# Mutating a nanobody against a DUF167 protein

The target is a DUF167 domain-containing protein from the Parcubacteria group.

Target sequence: MKEYRIKVLAEQKRESVERARDGRLLVSVNAKRVEGRANERARGLVAEFLSVPVCDVSIVRGHNLPTKTIRVRTA

Starting nanobody, numbered sequentially: QVQLVESGGGLVQAGDSLRLSCAASGRTSGIGVAGWFRQAPGKERERVASINLILDITDYADSVKGRFTISRDNAKRTLYLQMNTLKPEDTAVYYCAAKDWRRRIYWGQGTQVTVSS

Structure prediction before any mutation:
Amino acid sequence: MKEYRIKVLAEQKRESVERARDGRLLVSVNAKRVEGRANERARGLVAEFLSVPVCDVSIVRGHNLPTKTIRVRTA
Amino acid sequence: QVQLVESGGGLVQAGDSLRLSCAASGRTSGIGVAGWFRQAPGKERERVASINLILDITDYADSVKGRFTISRDNAKRTLYLQMNTLKPEDTAVYYCAAKDWRRRIYWGQGTQVTVSS
């Protein structure tokens, strides 16, 4: 398993995932910043970006912070 | 948005080696997977090799395992395919490909590789 830092920007008009210069994944989601909606959408976009099933991407730290740590299960 | 340009193709003899390069320009920060495909005359385009640019996981078609190696240079935004022990059946147009987070695929123009007996 590997861990990555991501920054989630909620309530964005356009969604995107890109590699930032500082090594974090910058994740822009349209979802609102309530009830874990932004976190759930961010997991989905990161899973697409990494080409892994969403069930293999989990947020392990920073659930209530913009910068989070994700854990990725690899084969 | 993302432009890919292949180079390094040519005419070689069976048993020779050749190294292909793919230079990327534009917004490459959204690219998570890149690879090489090839298409021989009268055949469908087939995957040759791929690399997950975040996880560093590589995958190869059975027909090239042990002979071809995919690699990259992040600083130069360049993808490589080292092709060793070339065979006439490797003759094809080789394409660089990149996939973004929306699963959109960008293609290069292709470079011809011809392997004579």

All structures and binding effects here are computed, and none has been checked by experiment.

## W101L

Trp101, in the binder's CDR3, rests against target residues Glu15, Ser16, Val17, Leu45 and Phe49. The binder with W101L is predicted to be a far weaker hit than the baseline, here the starting design. The mutant cannot be placed reliably on the target, probably because leucine covers too little of this broad patch.

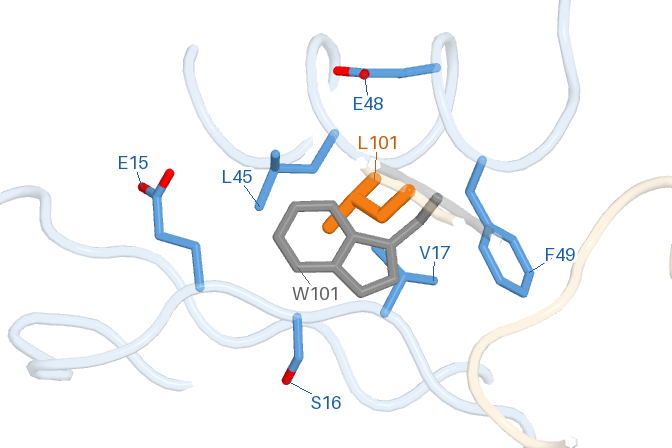
W101L beside target Val17, Leu45 and Phe49, with the old side chain gray, the new one orange and target residues blue. Dashes in these pictures mark polar contacts in a single prediction; the text counts only contacts that most of the models share.

## I31D

Ile31 in CDR1 grazes the target's Arg19 and Phe49. When binding is modeled, the I31D mutant binds much less strongly than the baseline. No clear binding mode emerges. A charge beside the aromatic ring may cost more than any attraction to the arginine repays.

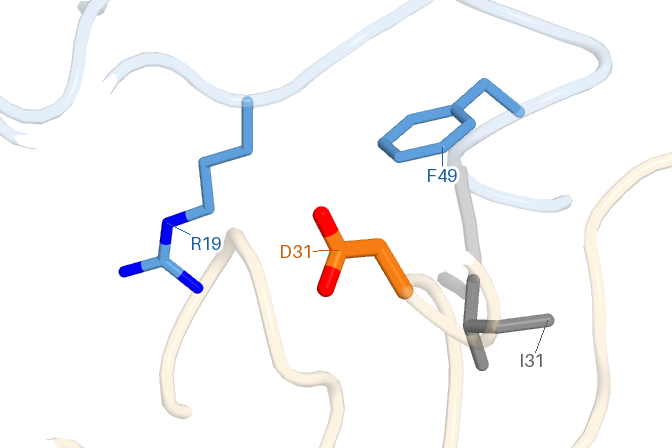
I31D with target Arg19 and Phe49.

## L55I

Leu55 in CDR2 lies against target Tyr4 and Thr74, and its backbone hydrogen-bonds to target Lys2. L55I pushes predicted binding sharply downward. The mutant's placement is uncertain. Since the two side chains are isomers, shape probably matters here as well as hydrophobicity.

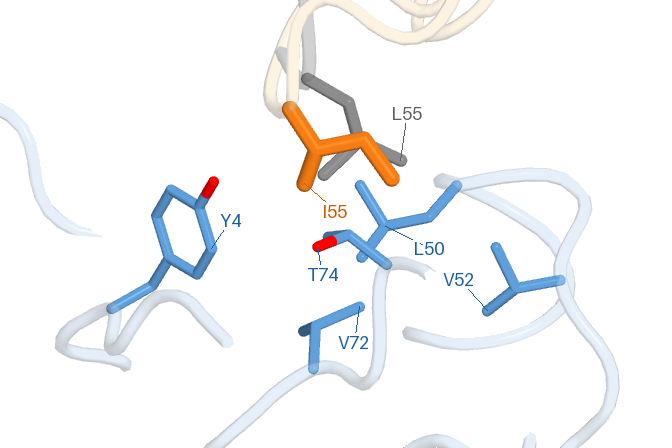
L55I among target Tyr4, Leu50, Val72 and Thr74.

## K99H

Lys99 in CDR3 hydrogen-bonds to target Ser51. The K99H substitution reduces predicted affinity. Histidine makes no lasting contact, perhaps for lack of reach. Binder Leu55 also loses target Thr74, and binder Arg103 loses its salt bridge to target Glu48.

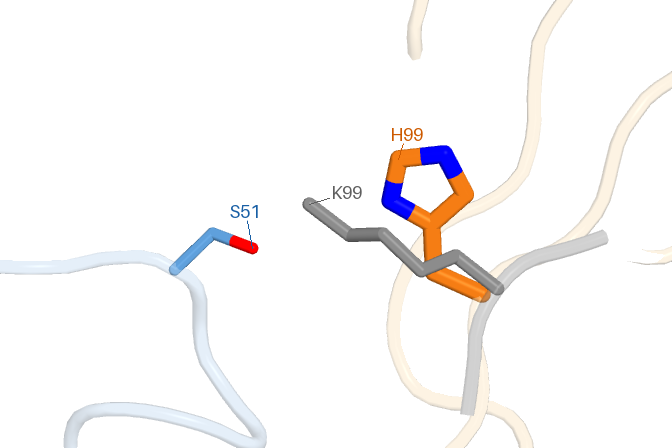
K99H with target Ser51.

## S29F

Ser29 in CDR1 hydrogen-bonds to target Glu18 and pairs backbone to backbone with target Arg19. Set against the baseline, the S29F mutant is expected to bind more weakly. The backbone bond survives, but the bond to Glu18 disappears, which likely explains the decline.

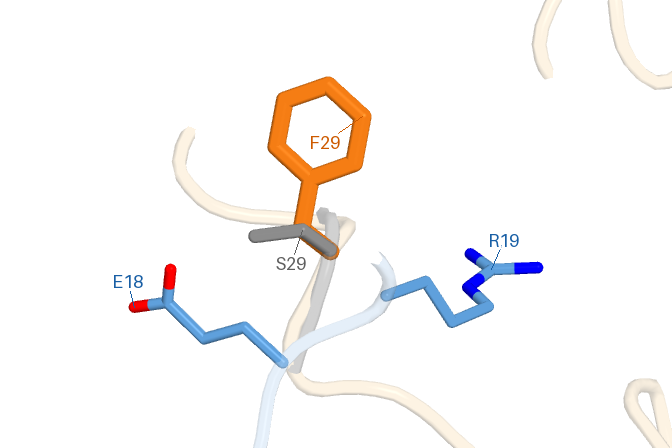
S29F with target Glu18 and Arg19.

## S29Y

The same binder serine, bonded to target Glu18 and Arg19, now becomes tyrosine. The predicted result of S29Y is poorer binding. Again only the backbone bond remains, suggesting that a hydroxyl at the far end of a ring cannot stand in for serine's.

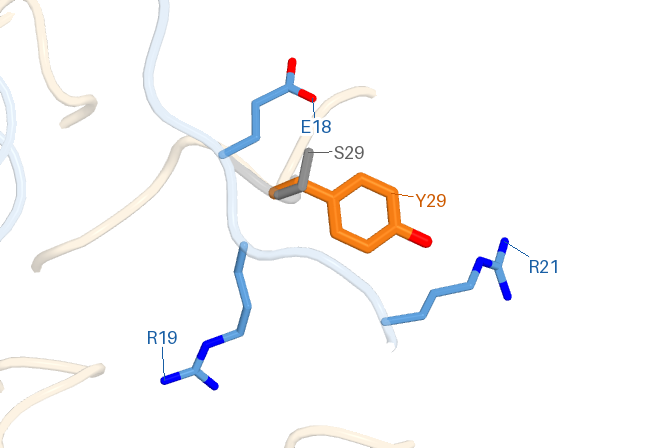
S29Y with target Glu18, Arg19 and Arg21.

## N52D

Asn52 in CDR2 hydrogen-bonds to the backbone of target Leu50. The binder with N52D is modeled as a far weaker hit than the baseline. It finds no dependable position. A plausible reason is that aspartate, unlike asparagine, cannot donate a hydrogen bond to a backbone carbonyl.

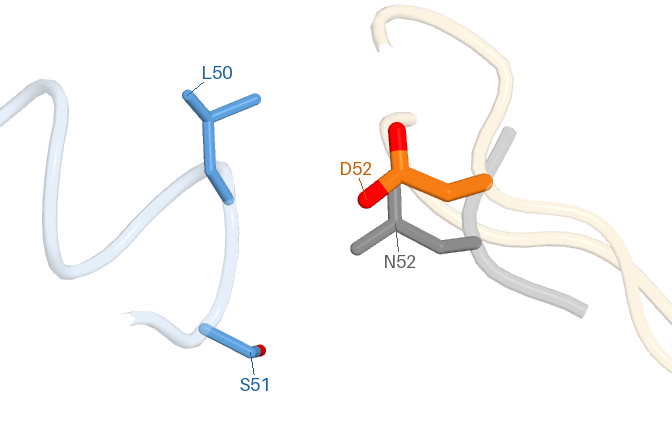
N52D with target Leu50 and Ser51.

## G30T

Gly30 in CDR1 lightly brushes target Val17, Glu18 and Phe49. In the computed comparison, the G30T mutant binds more strongly than the baseline and takes its place. Threonine makes the same faint contacts, so these do not explain the gain. It may restrain a loop that glycine leaves flexible.

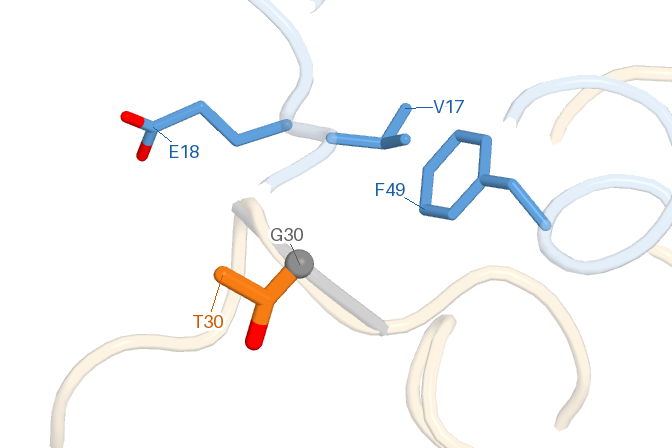
G30T with target Val17, Glu18 and Phe49.

## S29G, G32L and L53F

Binder Ser29 bonds to target Glu18 and Arg19, Gly32 in CDR1 skims target Phe49, and Leu53 in CDR2 just reaches Arg19. Together, S29G, G32L and L53F push predicted binding steeply downward. No reliable complex forms in the model, and the loss cannot be assigned to any one mutation.

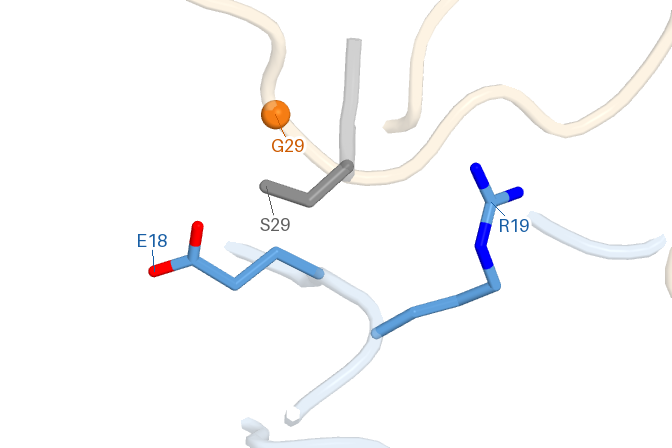
S29G with target Glu18 and Arg19, the mutant laid onto the earlier design's pose.

## I31V

Binder Ile31 has only marginal contact with target Arg19 and Phe49. The I31V substitution is roughly neutral for predicted affinity and is not kept. Valine preserves both light contacts, although binder Leu55 loses target Leu50. The position seems to accept a smaller nonpolar residue far more readily than aspartate.

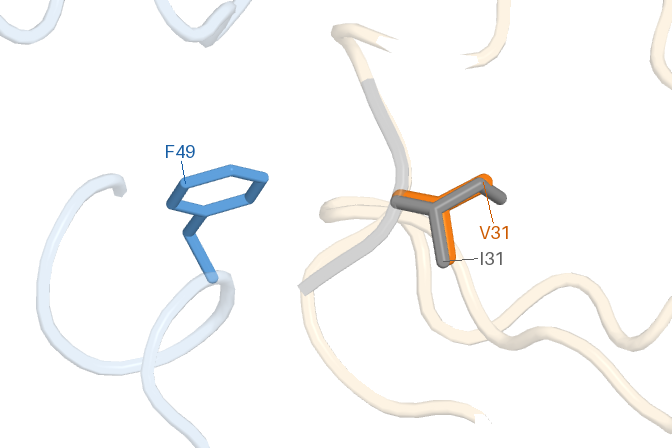
I31V with target Phe49.

## W101N

Binder Trp101 spans the target from Glu15, Ser16 and Val17 to the helical Leu45 and Phe49. Compared with the baseline, the W101N mutant is predicted to bind more weakly. Asparagine keeps Phe49 and hydrogen-bonds to the Val17 backbone, while binder Arg103 settles against target Glu48. As with leucine, a smaller side chain apparently cannot replace the indole's broad surface.

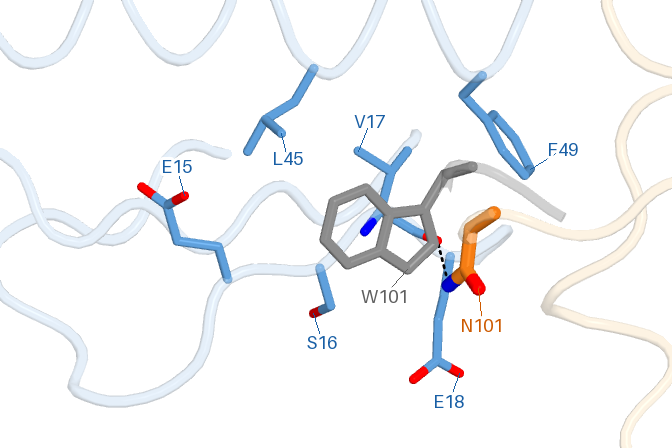
W101N among target Glu15, Ser16, Val17, Leu45 and Phe49.

## G32K

Binder Gly32 makes glancing contact with target Phe49. For G32K, the prediction is much poorer binding. The mutant has no well-defined placement, possibly because a long, charged side chain fits badly beside the target helix, or because the loop needs glycine's flexibility.

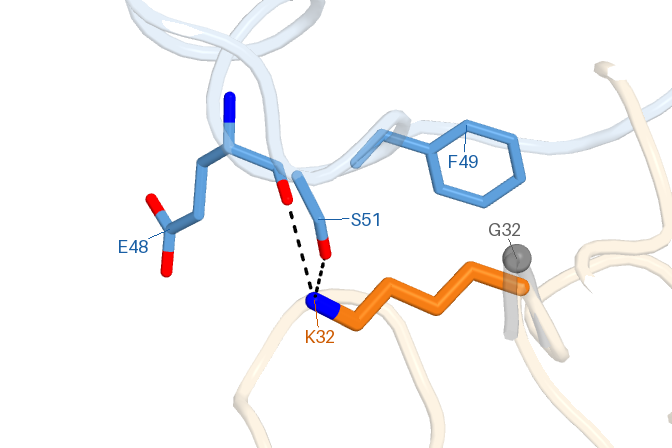
G32K with target Glu48, Phe49 and Ser51.

## L55Y

In the current baseline, binder Leu55 nestles among target Tyr4, Leu50, Val72 and Thr74, with a backbone hydrogen bond to Lys2. L55Y drives computed binding far downward. Tyrosine lies against Lys2, Tyr4 and Val72 but gives up Leu50, Thr74 and the hydrogen bond. New contacts of binder Thr30 with target Glu18 and binder Val33 with target Leu50 do not compensate. Together with L55I, this suggests a site that suits leucine's shape.

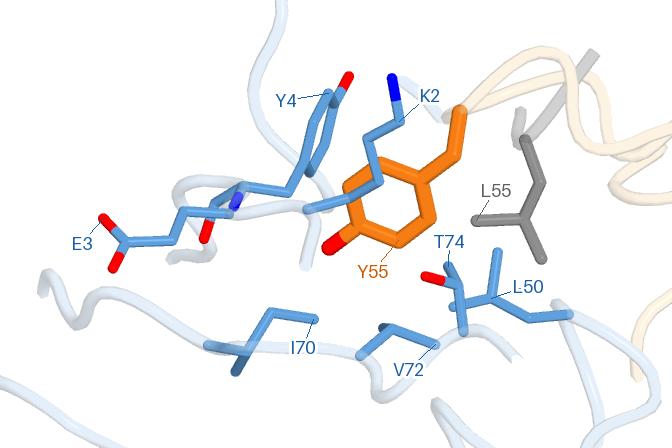
L55Y among target Lys2, Tyr4, Leu50, Val72 and Thr74.

## I54E

Ile54 in CDR2 sits against target Tyr4, Arg19, Phe49 and Leu50. The binder with I54E is predicted to be a hit comparable to the baseline, which stays unchanged. Glutamate keeps those neighbors, adding a salt bridge to Arg19 and a backbone hydrogen bond to Tyr4. However, binder Leu55 loses target Leu50 and binder Ile57 loses target Thr74. These losses, or the cost of partly burying a charge, may cancel the gains.

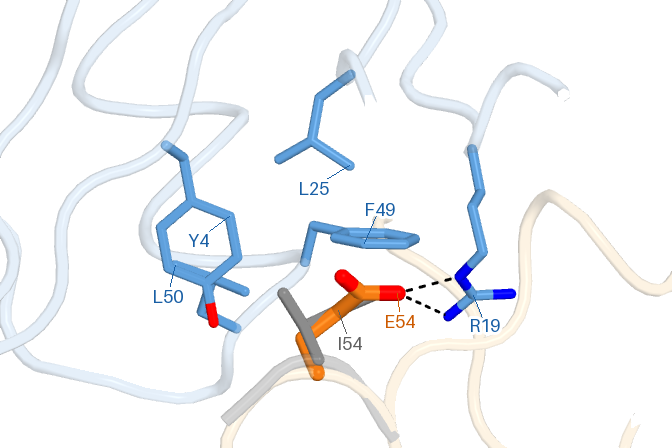
I54E among target Tyr4, Arg19, Phe49 and Leu50.

## R27S, T30N and G32F

In CDR1, Arg27 forms a salt bridge with target Glu18, Thr30 brushes target Val17, Glu18 and Phe49, and Gly32 skims Phe49. When modeled, the mutant carrying R27S, T30N and G32F binds far less strongly than the baseline. Its position on the target is unresolved. The G32K result makes bulk at position 32 a suspect, but no mutation is isolated here.

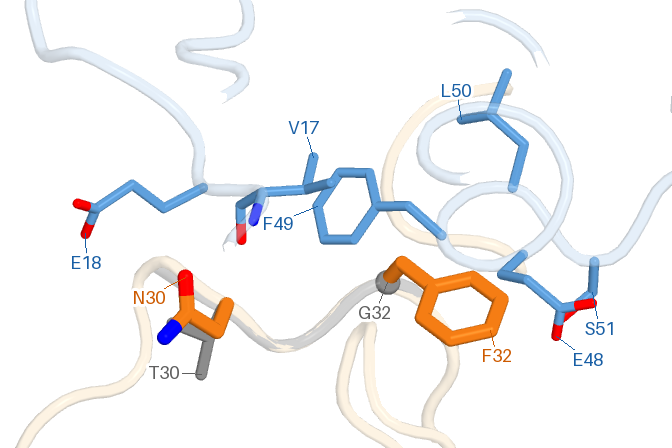
G32F and T30N near target Val17, Glu18 and Phe49, the mutant laid onto the earlier design's pose.

## I54F

Binder Ile54, in contact with target Tyr4, Arg19, Phe49 and Leu50, now becomes phenylalanine. I54F pushes predicted binding upward and joins G30T in the baseline. The ring keeps Tyr4 and Leu50 and trades Arg19 and Phe49 for target Leu25. Binder Thr30 and Leu53 close onto target Glu18 and Arg19 respectively, while binder Leu55 leaves target Thr74. The larger ring probably fills this mostly nonpolar site more fully.

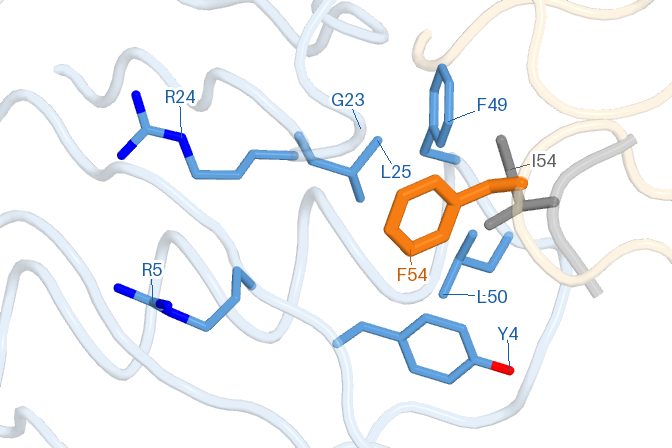
I54F among target Tyr4, Leu25, Phe49 and Leu50.

## R27S, N52R and R103G

Binder Arg27 and Arg103, the latter in CDR3, form salt bridges with target Glu18 and Glu48 respectively, and binder Asn52 bonds to the backbone of target Leu50. The combined R27S, N52R and R103G substitutions enhance predicted affinity, and all are kept. Ser27 and Gly103 make no persistent contact. Arg52 lies along target Ser51 and hydrogen-bonds to its backbone, and binder Phe54 gains target Arg19. The new contacts may outweigh the lost salt bridges, but each mutation's share is unknown.

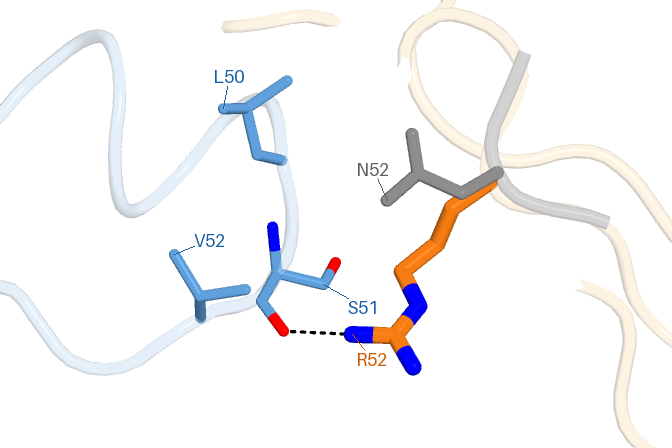
N52R with target Leu50, Ser51 and Val52.

## The resulting design

The best design carries R27S, G30T, N52R, I54F and R103G. Its interface is modeled with confidence, and it is predicted to bind far better than the start.

Final sequence: QVQLVESGGGLVQAGDSLRLSCAASGSTSTIGVAGWFRQAPGKERERVASIRLFLDITDYADSVKGRFTISRDNAKRTLYLQMNTLKPEDTAVYYCAAKDWRGRIYWGQGTQVTVSS

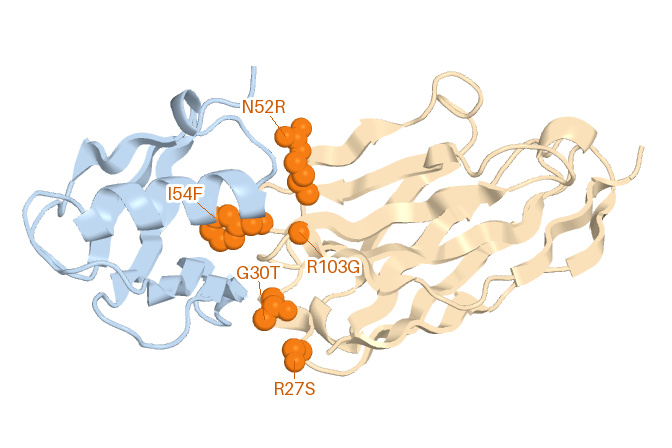
The whole final complex, with the target pale blue, the binder pale orange and the side chains that differ from the start as orange spheres.

## What the target wants

The predictions favor a binder with well-fitted hydrophobic side chains at positions 101, 54 and 55. Trp101 covers the target patch around Val17, Leu45 and Phe49. Phe54 meets target Tyr4, Arg19, Arg24, Leu25 and Leu50, while Leu55 fits against target Tyr4, Leu50 and Val72.

Around these, they favor a compact CDR1: Ser29 to hydrogen-bond with target Glu18 and Arg19, threonine at 30, isoleucine or valine at 31, and glycine at 32. Binder position 52 appears to need a hydrogen-bond donor, asparagine or arginine, for the target backbone at Leu50 or Ser51. The salt bridges from binder positions 27 and 103 are dispensable, at least alongside Arg52.

In the binder, the predictions argue against shrinking Trp101, replacing Leu55 with isoleucine or tyrosine, and placing an aromatic ring at 29, aspartate at 31 or 52, a large side chain at 32 or histidine at 99.